# Nanobody variants against a methyltransferase DNA-binding domain protein

A lone tryptophan stood out among the many charged side chains of this largely helical site. The target was a methylated-DNA-[protein]-cysteine S-methyltransferase DNA binding domain-containing protein from Dermabacteraceae, and the binder was a 119-residue nanobody. All structures and changes in binding came from computation, not measurement.

Target sequence: MRMDDLTVERVLRTVEAIPPGRVAGYGQIGAIAGAGPRLVGRIMREWGSSVPWWRVTSHVGTVAPPLRARAFERWADEEITVRPDGGGCRMREAGADLDALREAANAAWADLPAPAADA

Starting nanobody: QVQLQESGGGLVQAGGSLRLSCAASERPISRTVMGWYRQAPGKEREFVATINSDGIANYADSVKGRFTISRDNAKNTVYLQMNSLKPEDTAVYYCAARILYRGVHEIYWGQGTQVTVSS

The two are predicted to dock like this:
Amino acid sequence: MRMDDLTVERVLRTVEAIPPGRVAGYGQIGAIAGAGPRLVGRIMREWGSSVPWWRVTSHVGTVAPPLRARAFERWADEEITVRPDGGGCRMREAGADLDALREAANAAWADLPAPAADA
Amino acid sequence: QVQLQESGGGLVQAGGSLRLSCAASERPISRTVMGWYRQAPGKEREFVATINSDGIANYADSVKGRFTISRDNAKNTVYLQMNSLKPEDTAVYYCAARILYRGVHEIYWGQGTQVTVSS
């Protein structure tokens, strides 16, 4: 139970650490937070509206169709360019610096208890 | 201190209905994600439903079509309408919210309300 709560918060704080104008994929967030990409997606469905969810994409920068109108409105404010097919962004252009994101995420969750040791 | 108080639990026969309420104090819920989780004896706490600030809900597969989450921001309250109840729905139901407090988002939990479904 506590492990699930801590994992949820590590994912959410990793998303909060994505800088304006940048995006990260579910798998990239998961690698930082210690969760698989499917679990990250579930956490985002359950809790994602409490964080900058428009900065989270697939690994190729795609946004799910129901979210596009709202996400692209936020992207206009942050100068993230929608690619010509209208499905998302180009990760090479908008992708966050993952080393910097890992450092920022670790700082953001420094007050959380350490995760239980996992073999 | 942010407090969440569940009510509306009780004993009900299979096929019956209950409506759970969760009232929040100290902080408005209008811009939060609210959720319901449940825990049966000897099991891990499991996701039931969440609702975001726009009223978009997500459900666990086991409750889709039977349970409805809703919110009343004026009363600072979230609800879980539970229909077609089954014995396997027996659990303590917990309300949860991710709330900004003193510059930090955290998930807050209620004390829980018992739901018992008899066959």

Residues were numbered sequentially along each chain, not by an antibody scheme. Every mutation was in the nanobody, and each mutant was built on and compared with the best design so far, called the template.

1. Ile56Phe/Glu106Arg changed CDR2 and CDR3 of the starting design, which had no reliable placement on the target and so no contacts to read. The mutant was predicted to bind more tightly and became the template. Phe56 lay against target Arg70, while Arg106 just reached target Asp111. Replacing an acid with a base near that aspartate may have helped, but the mutations were not tested separately.

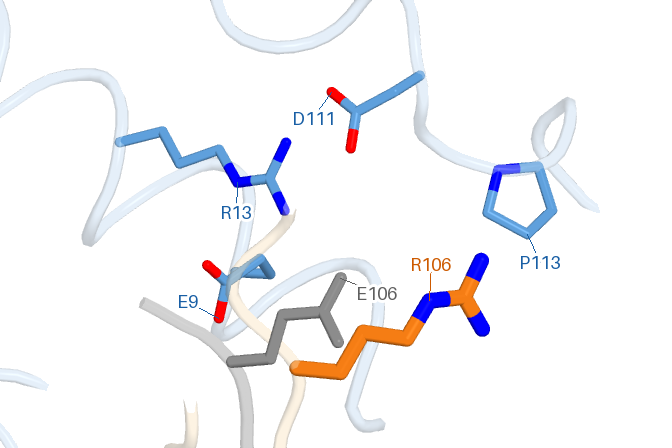
Glu106Arg near target Glu9, Arg13, Asp111 and Pro113, with the old side chain gray, the new one orange and target residues blue. These views use one predicted model apiece and draw its polar contacts as dashes; some don't hold up in repeat predictions, and the text doesn't count them.

2. Val33Gly/Arg98Lys altered two neighbors of target Trp47. Val33 in CDR1 touched that ring and target Ser50. Arg98 in CDR3 rested on the target's Leu12 and Trp47 and formed salt bridges with its Glu9 and Glu16, close to the like charge of its Arg13. The pair was predicted to diminish binding sharply and was dropped. No dependable complex emerged. Lost packing around the tryptophan or the shorter reach of lysine could have been responsible.

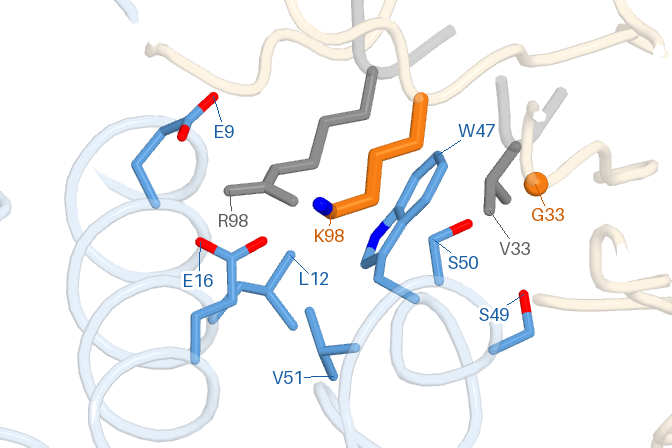
Arg98Lys and Val33Gly with target Glu9, Leu12, Glu16, Trp47 and Ser50.

3. Pro28Ser/Arg98Tyr replaced a CDR1 proline that had no lasting target contact, along with the arginine that bridged target Glu9 and Glu16. This mutant was expected to be a far weaker binder, and the template stood. It could not be placed with confidence. Losing the arginine's charge seemed the likelier cause, though an effect on the shape of CDR1 was not excluded.

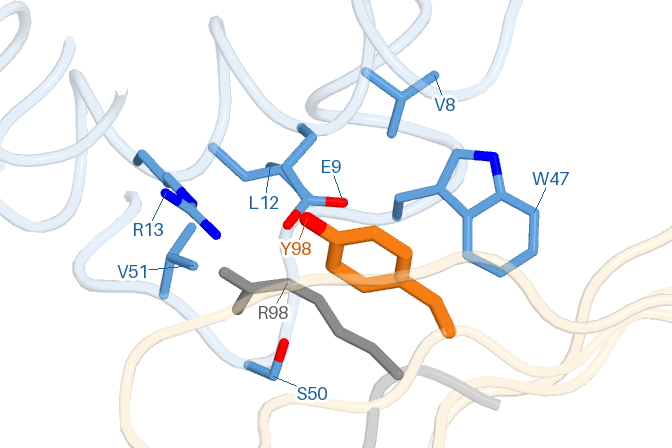
Arg98Tyr with target Glu9, Leu12, Arg13 and Trp47.

4. Phe56Glu put an acid in place of the CDR2 ring that lay against target Arg70. The mutation was predicted to be beneficial and was carried forward. Glu56 formed a salt bridge with the same arginine, suggesting that in this template a complementary charge was worth more than aromatic packing.

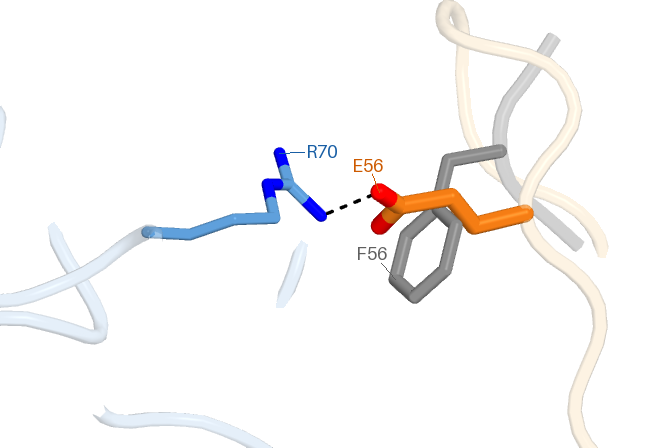
Phe56Glu beside target Arg70.

5. Asn58Pro/Ile107Leu changed a CDR2 asparagine that hydrogen-bonded to the backbone of target Arg45 and a CDR3 isoleucine that sat against target Val8 and Trp47. Together they were predicted to boost binding, and both entered the template. Pro58 only grazed target Arg45, and Leu107 kept the isoleucine's partners. Elsewhere, the binder's own Arg45 gained a salt bridge with target Asp5, and binder Thr50 met target Trp47, perhaps reflecting a small adjustment in fit.

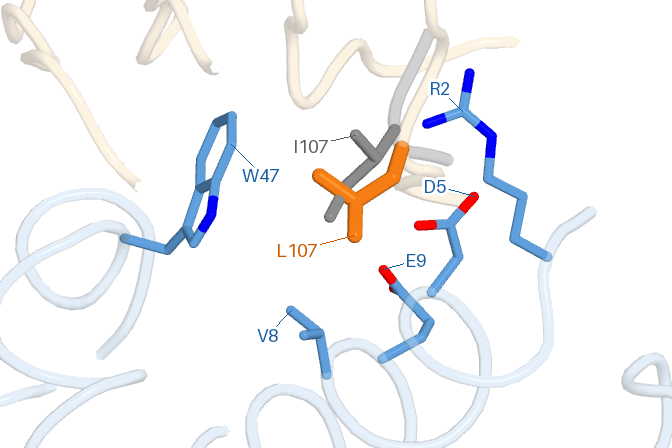
Ile107Leu with target Asp5, Val8, Glu9 and Trp47.

6. Pro58Asn restored the asparagine where proline had lightly touched target Arg45. The reversal was expected to hurt, so proline stayed. Asn58 made the same faint contact without recovering its earlier hydrogen bond. The contacts did not explain the difference, although proline may have steadied the local backbone.

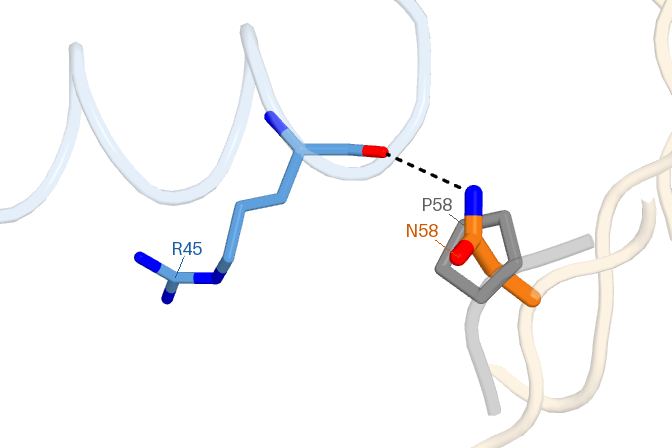
Pro58Asn beside target Arg45.

7. Glu56Ser/Arg106Leu/Leu107Asp changed both charged and nonpolar positions. Glu56 had paired with target Arg70, Arg106 had paired with target Asp111 while lying near target Arg13, and Leu107 had covered target Val8 and Trp47. The mutant was predicted to bind much more weakly and was set aside. It had no credible bound arrangement. A carboxylate on a hydrophobic patch was plausibly costly, but its effect could not be separated from the removal of the salt bridges.

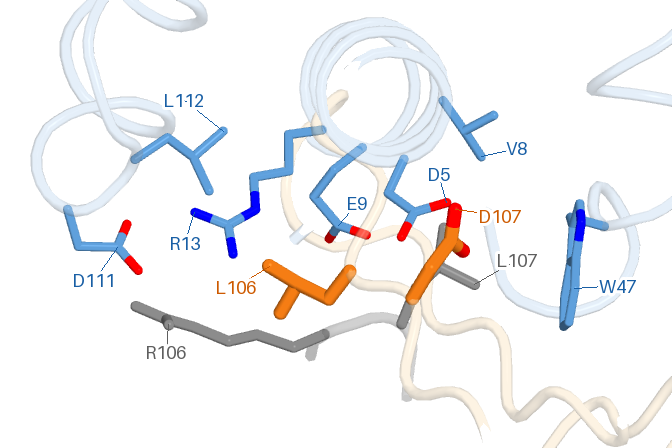
Leu107Asp and Arg106Leu laid onto the template's pose, with target Val8, Arg13, Trp47 and Asp111.

8. Pro28Ser/Arg31Ile/Glu56Phe replaced two CDR1 residues with no persistent target contact and the glutamate paired with target Arg70. The result was expected to be a much stronger binder and became the template. Phe56 packed against target Ser49 and Arg70, and binder Arg106 reached target Leu112, while Ser28 and Ile31 made no stable contact. Binder Val33, Arg45 and Thr50 lost their respective contacts with target Ser50, Asp5 and Trp47. These shifts did not readily explain so large a gain. Since glutamate had outperformed phenylalanine as a single mutation, the CDR1 changes may have contributed indirectly, through loop shape or overall charge.

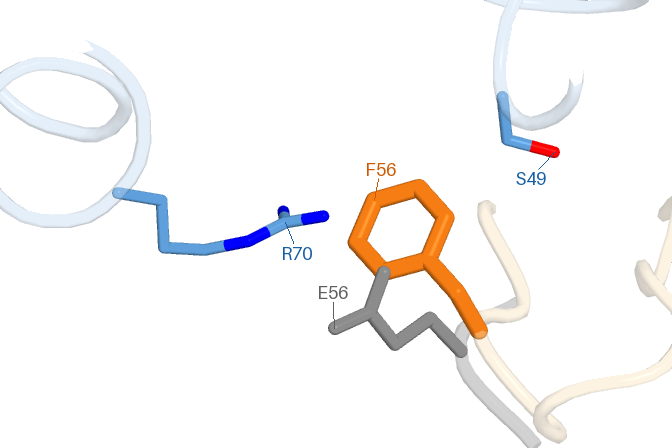
Glu56Phe with target Ser49 and Arg70.

9. Phe56Asp/Tyr59Gln/Arg98Lys exchanged the ring on target Ser49 and Arg70, a CDR2 tyrosine whose backbone bonded to target Arg45, and the arginine between target Glu9 and Glu16. The combination was predicted to be strongly deleterious and was not kept. Asp56 and Gln59 had no steady partners. Lys98 held the target's Glu9, Leu12 and Trp47 and added its Ser50, but missed its Glu16. A compact amine probably could not span the acids as arginine's broad guanidinium had, though the CDR2 losses may also have counted.

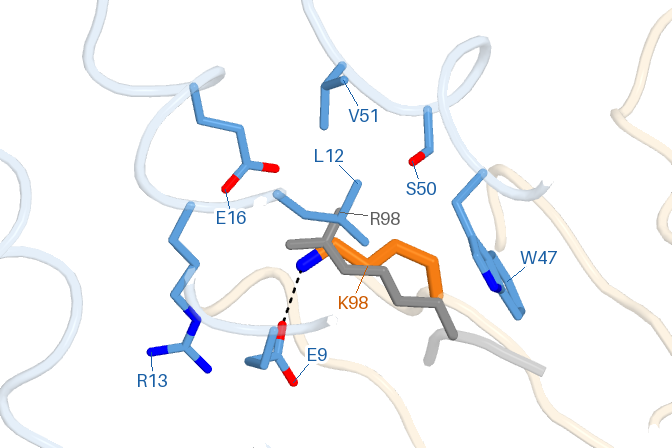
Arg98Lys with target Glu9, Leu12, Glu16, Trp47 and Ser50.

10. Thr50Asn/His105Arg involved a CDR2 threonine that hydrogen-bonded to the backbone of target Glu46 and a CDR3 histidine whose own backbone bonded to target Arg13. Weaker binding was predicted, leaving the template unchanged. Those bonds survived, and Arg105 even added a salt bridge to target Glu16. However, binder Asn52 lost its bond to the side chain of target Ser49, and binder Tyr59 its bond to target Arg45, so disturbance along CDR2 may have outweighed the new charge pair.

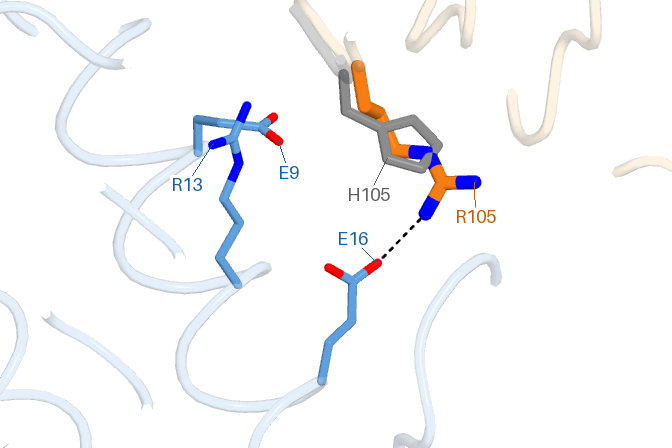
His105Arg with target Glu9, Arg13 and Glu16.

11. His105Tyr/Arg106Lys changed adjacent CDR3 residues. His105 had its backbone bond to target Arg13, while Arg106 engaged the side chain and backbone of target Asp111 and leaned on target Leu112. The pair was predicted to be neutral, and the template was retained. Tyr105 kept the backbone bond, which needed no particular side chain, whereas Lys106 made no lasting contact. The arginine's contacts therefore seemed dispensable, unless the tyrosine compensated.

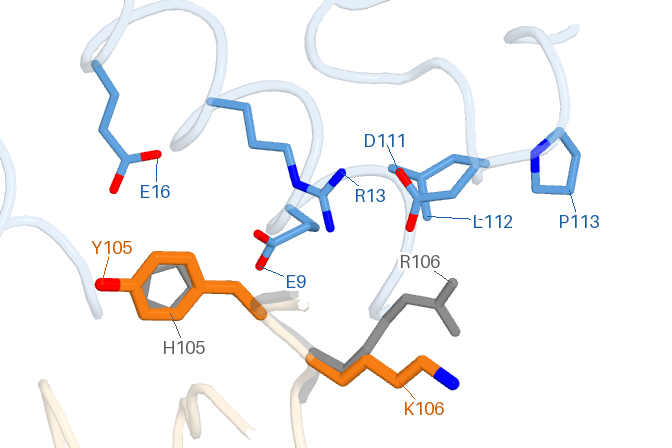
Arg106Lys and His105Tyr with target Arg13, Glu16, Asp111 and Leu112.

12. Thr32Asp/Arg98Tyr/His105Ala replaced a CDR1 threonine that brushed target Ser50, the arginine bridging target Glu9 and Glu16, and the histidine bonded to target Arg13. These mutations were expected to hurt badly, and none was kept. The modelled complex was too uncertain to interpret. As in the third mutant, suspicion fell on the tyrosine, again with other mutations clouding the comparison.

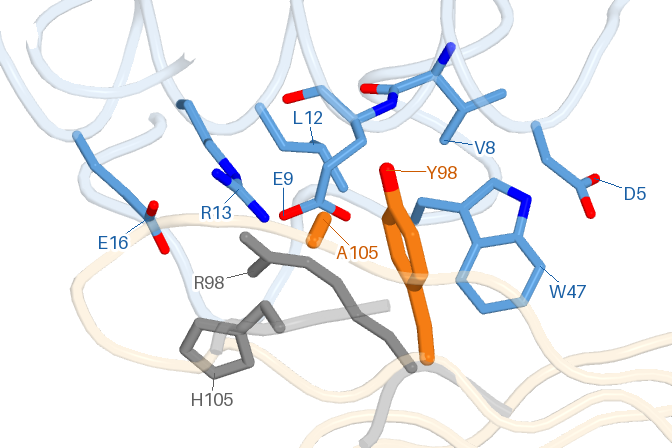
Arg98Tyr and His105Ala laid onto the template's pose, with target Glu9, Leu12, Arg13, Glu16 and Trp47.

13. Arg98Tyr alone changed the residue that joined salt bridges to target Glu9 and Glu16 with packing against target Leu12 and Trp47. It was predicted to diminish binding greatly, so arginine remained. Tyr98 preserved that packing and hydrogen-bonded to target Glu16, but the salt bridges were gone. Binder Tyr37, Phe56 and Tyr59 also lost contacts with target Glu46, Ser49 and Arg45, respectively. Bulk and a hydroxyl apparently could not stand in for a positive charge between the glutamates.

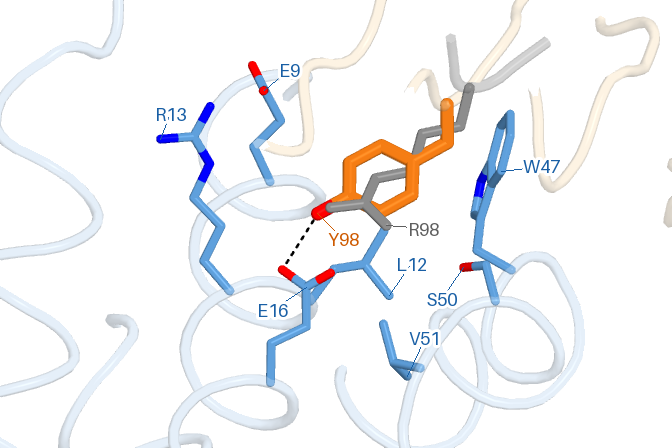
Arg98Tyr with target Glu9, Leu12, Glu16 and Trp47.

14. Phe56Asp/Arg106Asn shortened the side chains that met target Ser49 and Arg70 on one side and target Asp111 and Leu112 on the other. The mutant was expected to be a weaker binder and was passed over. Asp56 formed a salt bridge with target Arg70, while Asn106 found no regular partner. The new bridge presumably failed to repay the combined losses, though neither mutation could be blamed alone.

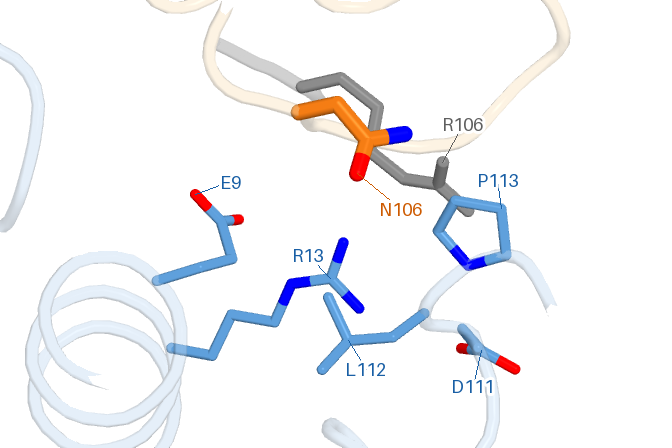
Arg106Asn with target Arg13, Asp111 and Leu112.

15. Asn52Thr altered a CDR2 residue that nestled against target Ser49 and hydrogen-bonded to its backbone and side chain. This single mutation was predicted to be highly deleterious and was not adopted. Thr52 still touched the serine but no longer bonded to it. The short, branched threonine probably lacked the reach and geometry of the asparagine amide, which can donate and accept hydrogen bonds through separate atoms.

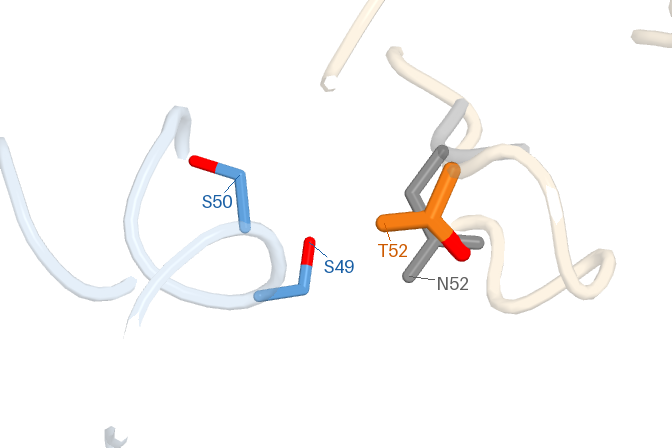
Asn52Thr with target Ser49 and Ser50.

16. Pro58Asn/Tyr59Asn/Val104Leu changed the proline that grazed target Arg45, the tyrosine whose backbone bonded to it, and a CDR3 valine in faint contact with target Arg13 and Asp111. Predicted binding was about the same, and the template stayed. Asn58 bonded to the backbone of target Arg45, Leu104 settled against target Asp111, and binder Thr50 packed against target Glu46. Meanwhile, Asn59 had no stable contact, and binder Asn52 lost its bond to the target Ser49 side chain. Gains and losses may have cancelled.

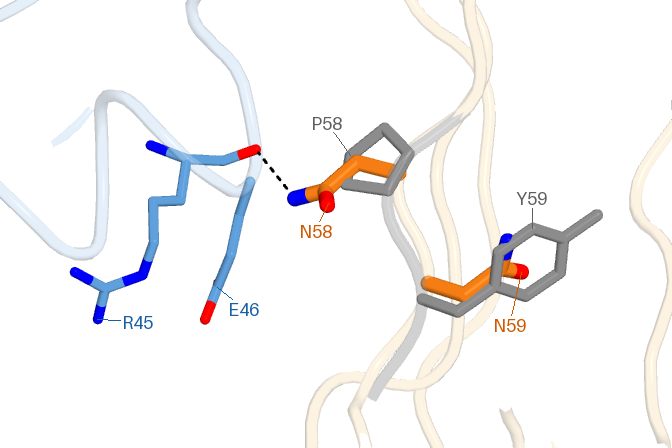
Pro58Asn and Tyr59Asn with target Arg45 and Glu46.

17. Leu107Tyr enlarged the CDR3 side chain lying against target Asp5, Val8 and Trp47. The mutant was predicted to bind far more weakly, and leucine was kept. Tyr107 retained those partners and added packing and a hydrogen bond with target Glu9. However, binder His105 lost its backbone bond to target Arg13, which also no longer lay close to binder Arg98 and Arg106. The larger ring may have displaced CDR3 along the helix, costing more than its extra contacts supplied.

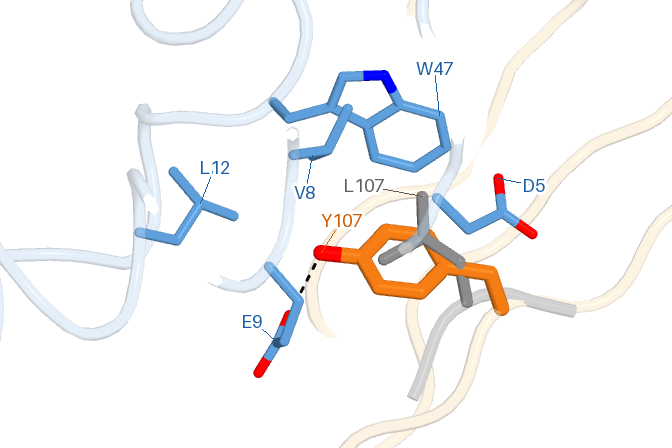
Leu107Tyr with target Asp5, Val8, Glu9, Leu12 and Trp47.

18. Thr50Ser/Asn52Asp/Phe56Tyr made modest changes in shape across CDR2, where the original residues engaged the target's Glu46 backbone, its Ser49, and its Ser49 and Arg70, respectively. The set was expected to hurt severely and was not carried forward. Ser50 in the binder kept the backbone bond, but Asp52 touched target Ser49 without hydrogen bonding, and Tyr56 only skimmed its partners. Binder Arg98 gained a bond to target Ser50, while binder Arg106 left target Leu112. Loss of the amide at position 52 fitted the Asn52Thr result, although it was not isolated here.

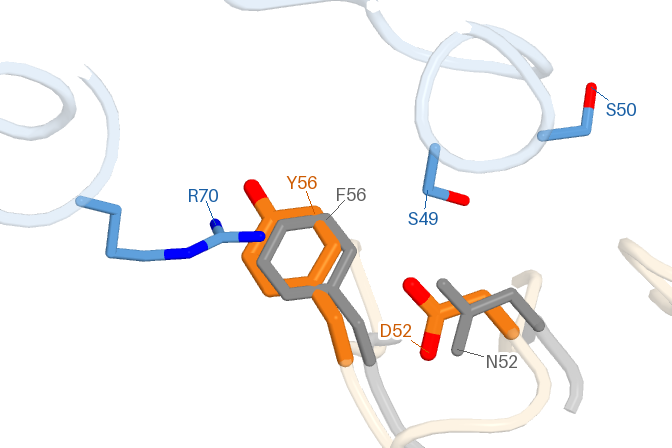
Asn52Asp and Phe56Tyr with target Ser49, Ser50 and Arg70.

The best design overall was the eighth mutant, which differed from the start by Pro28Ser/Arg31Ile/Ile56Phe/Asn58Pro/Glu106Arg/Ile107Leu. It had a confidently modelled interface and was predicted to bind far more tightly than the starting nanobody.

Final sequence: QVQLQESGGGLVQAGGSLRLSCAASERSISITVMGWYRQAPGKEREFVATINSDGFAPYADSVKGRFTISRDNAKNTVYLQMNSLKPEDTAVYYCAARILYRGVHRLYWGQGTQVTVSS

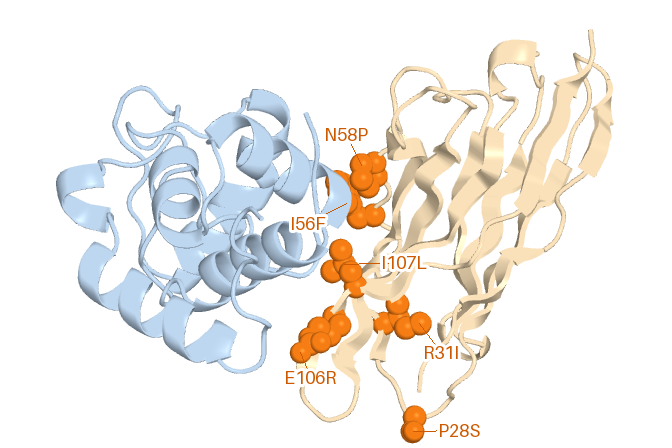
The whole final complex, with the target pale blue, the binder pale orange and side chains that differ from the start as orange spheres.

The predictions favored a binder that surrounded target Trp47 and satisfied the polar groups on either side. Binder Val33, Tyr37, Ala96, Arg98 and Leu107 packed around the ring. From the framework, Tyr37 and Phe47 met target Glu46 and Trp109 met target Asp5, though these were never varied. The clearest preferences were for arginine at 98 to span target Glu9 and Glu16, asparagine at 52 to hydrogen-bond with target Ser49, and a medium-sized aliphatic residue such as leucine at 107 against target Val8 and Trp47.

The edges of the interface appeared more tolerant. Binder position 56 could meet target Arg70 with phenylalanine or glutamate, and glutamate won the only direct comparison. Proline was preferred to asparagine at 58, and arginine at 106 suited target Asp111 without appearing essential. Ser28 and Ile31 belonged to the best design but had no demonstrated role of their own. The predictions argued against removing the guanidinium at 98 or the amide at 52, against tyrosine or, less certainly, an acid at 107, and against adding a salt bridge or hydrogen bond at the expense of existing CDR2 and CDR3 contacts.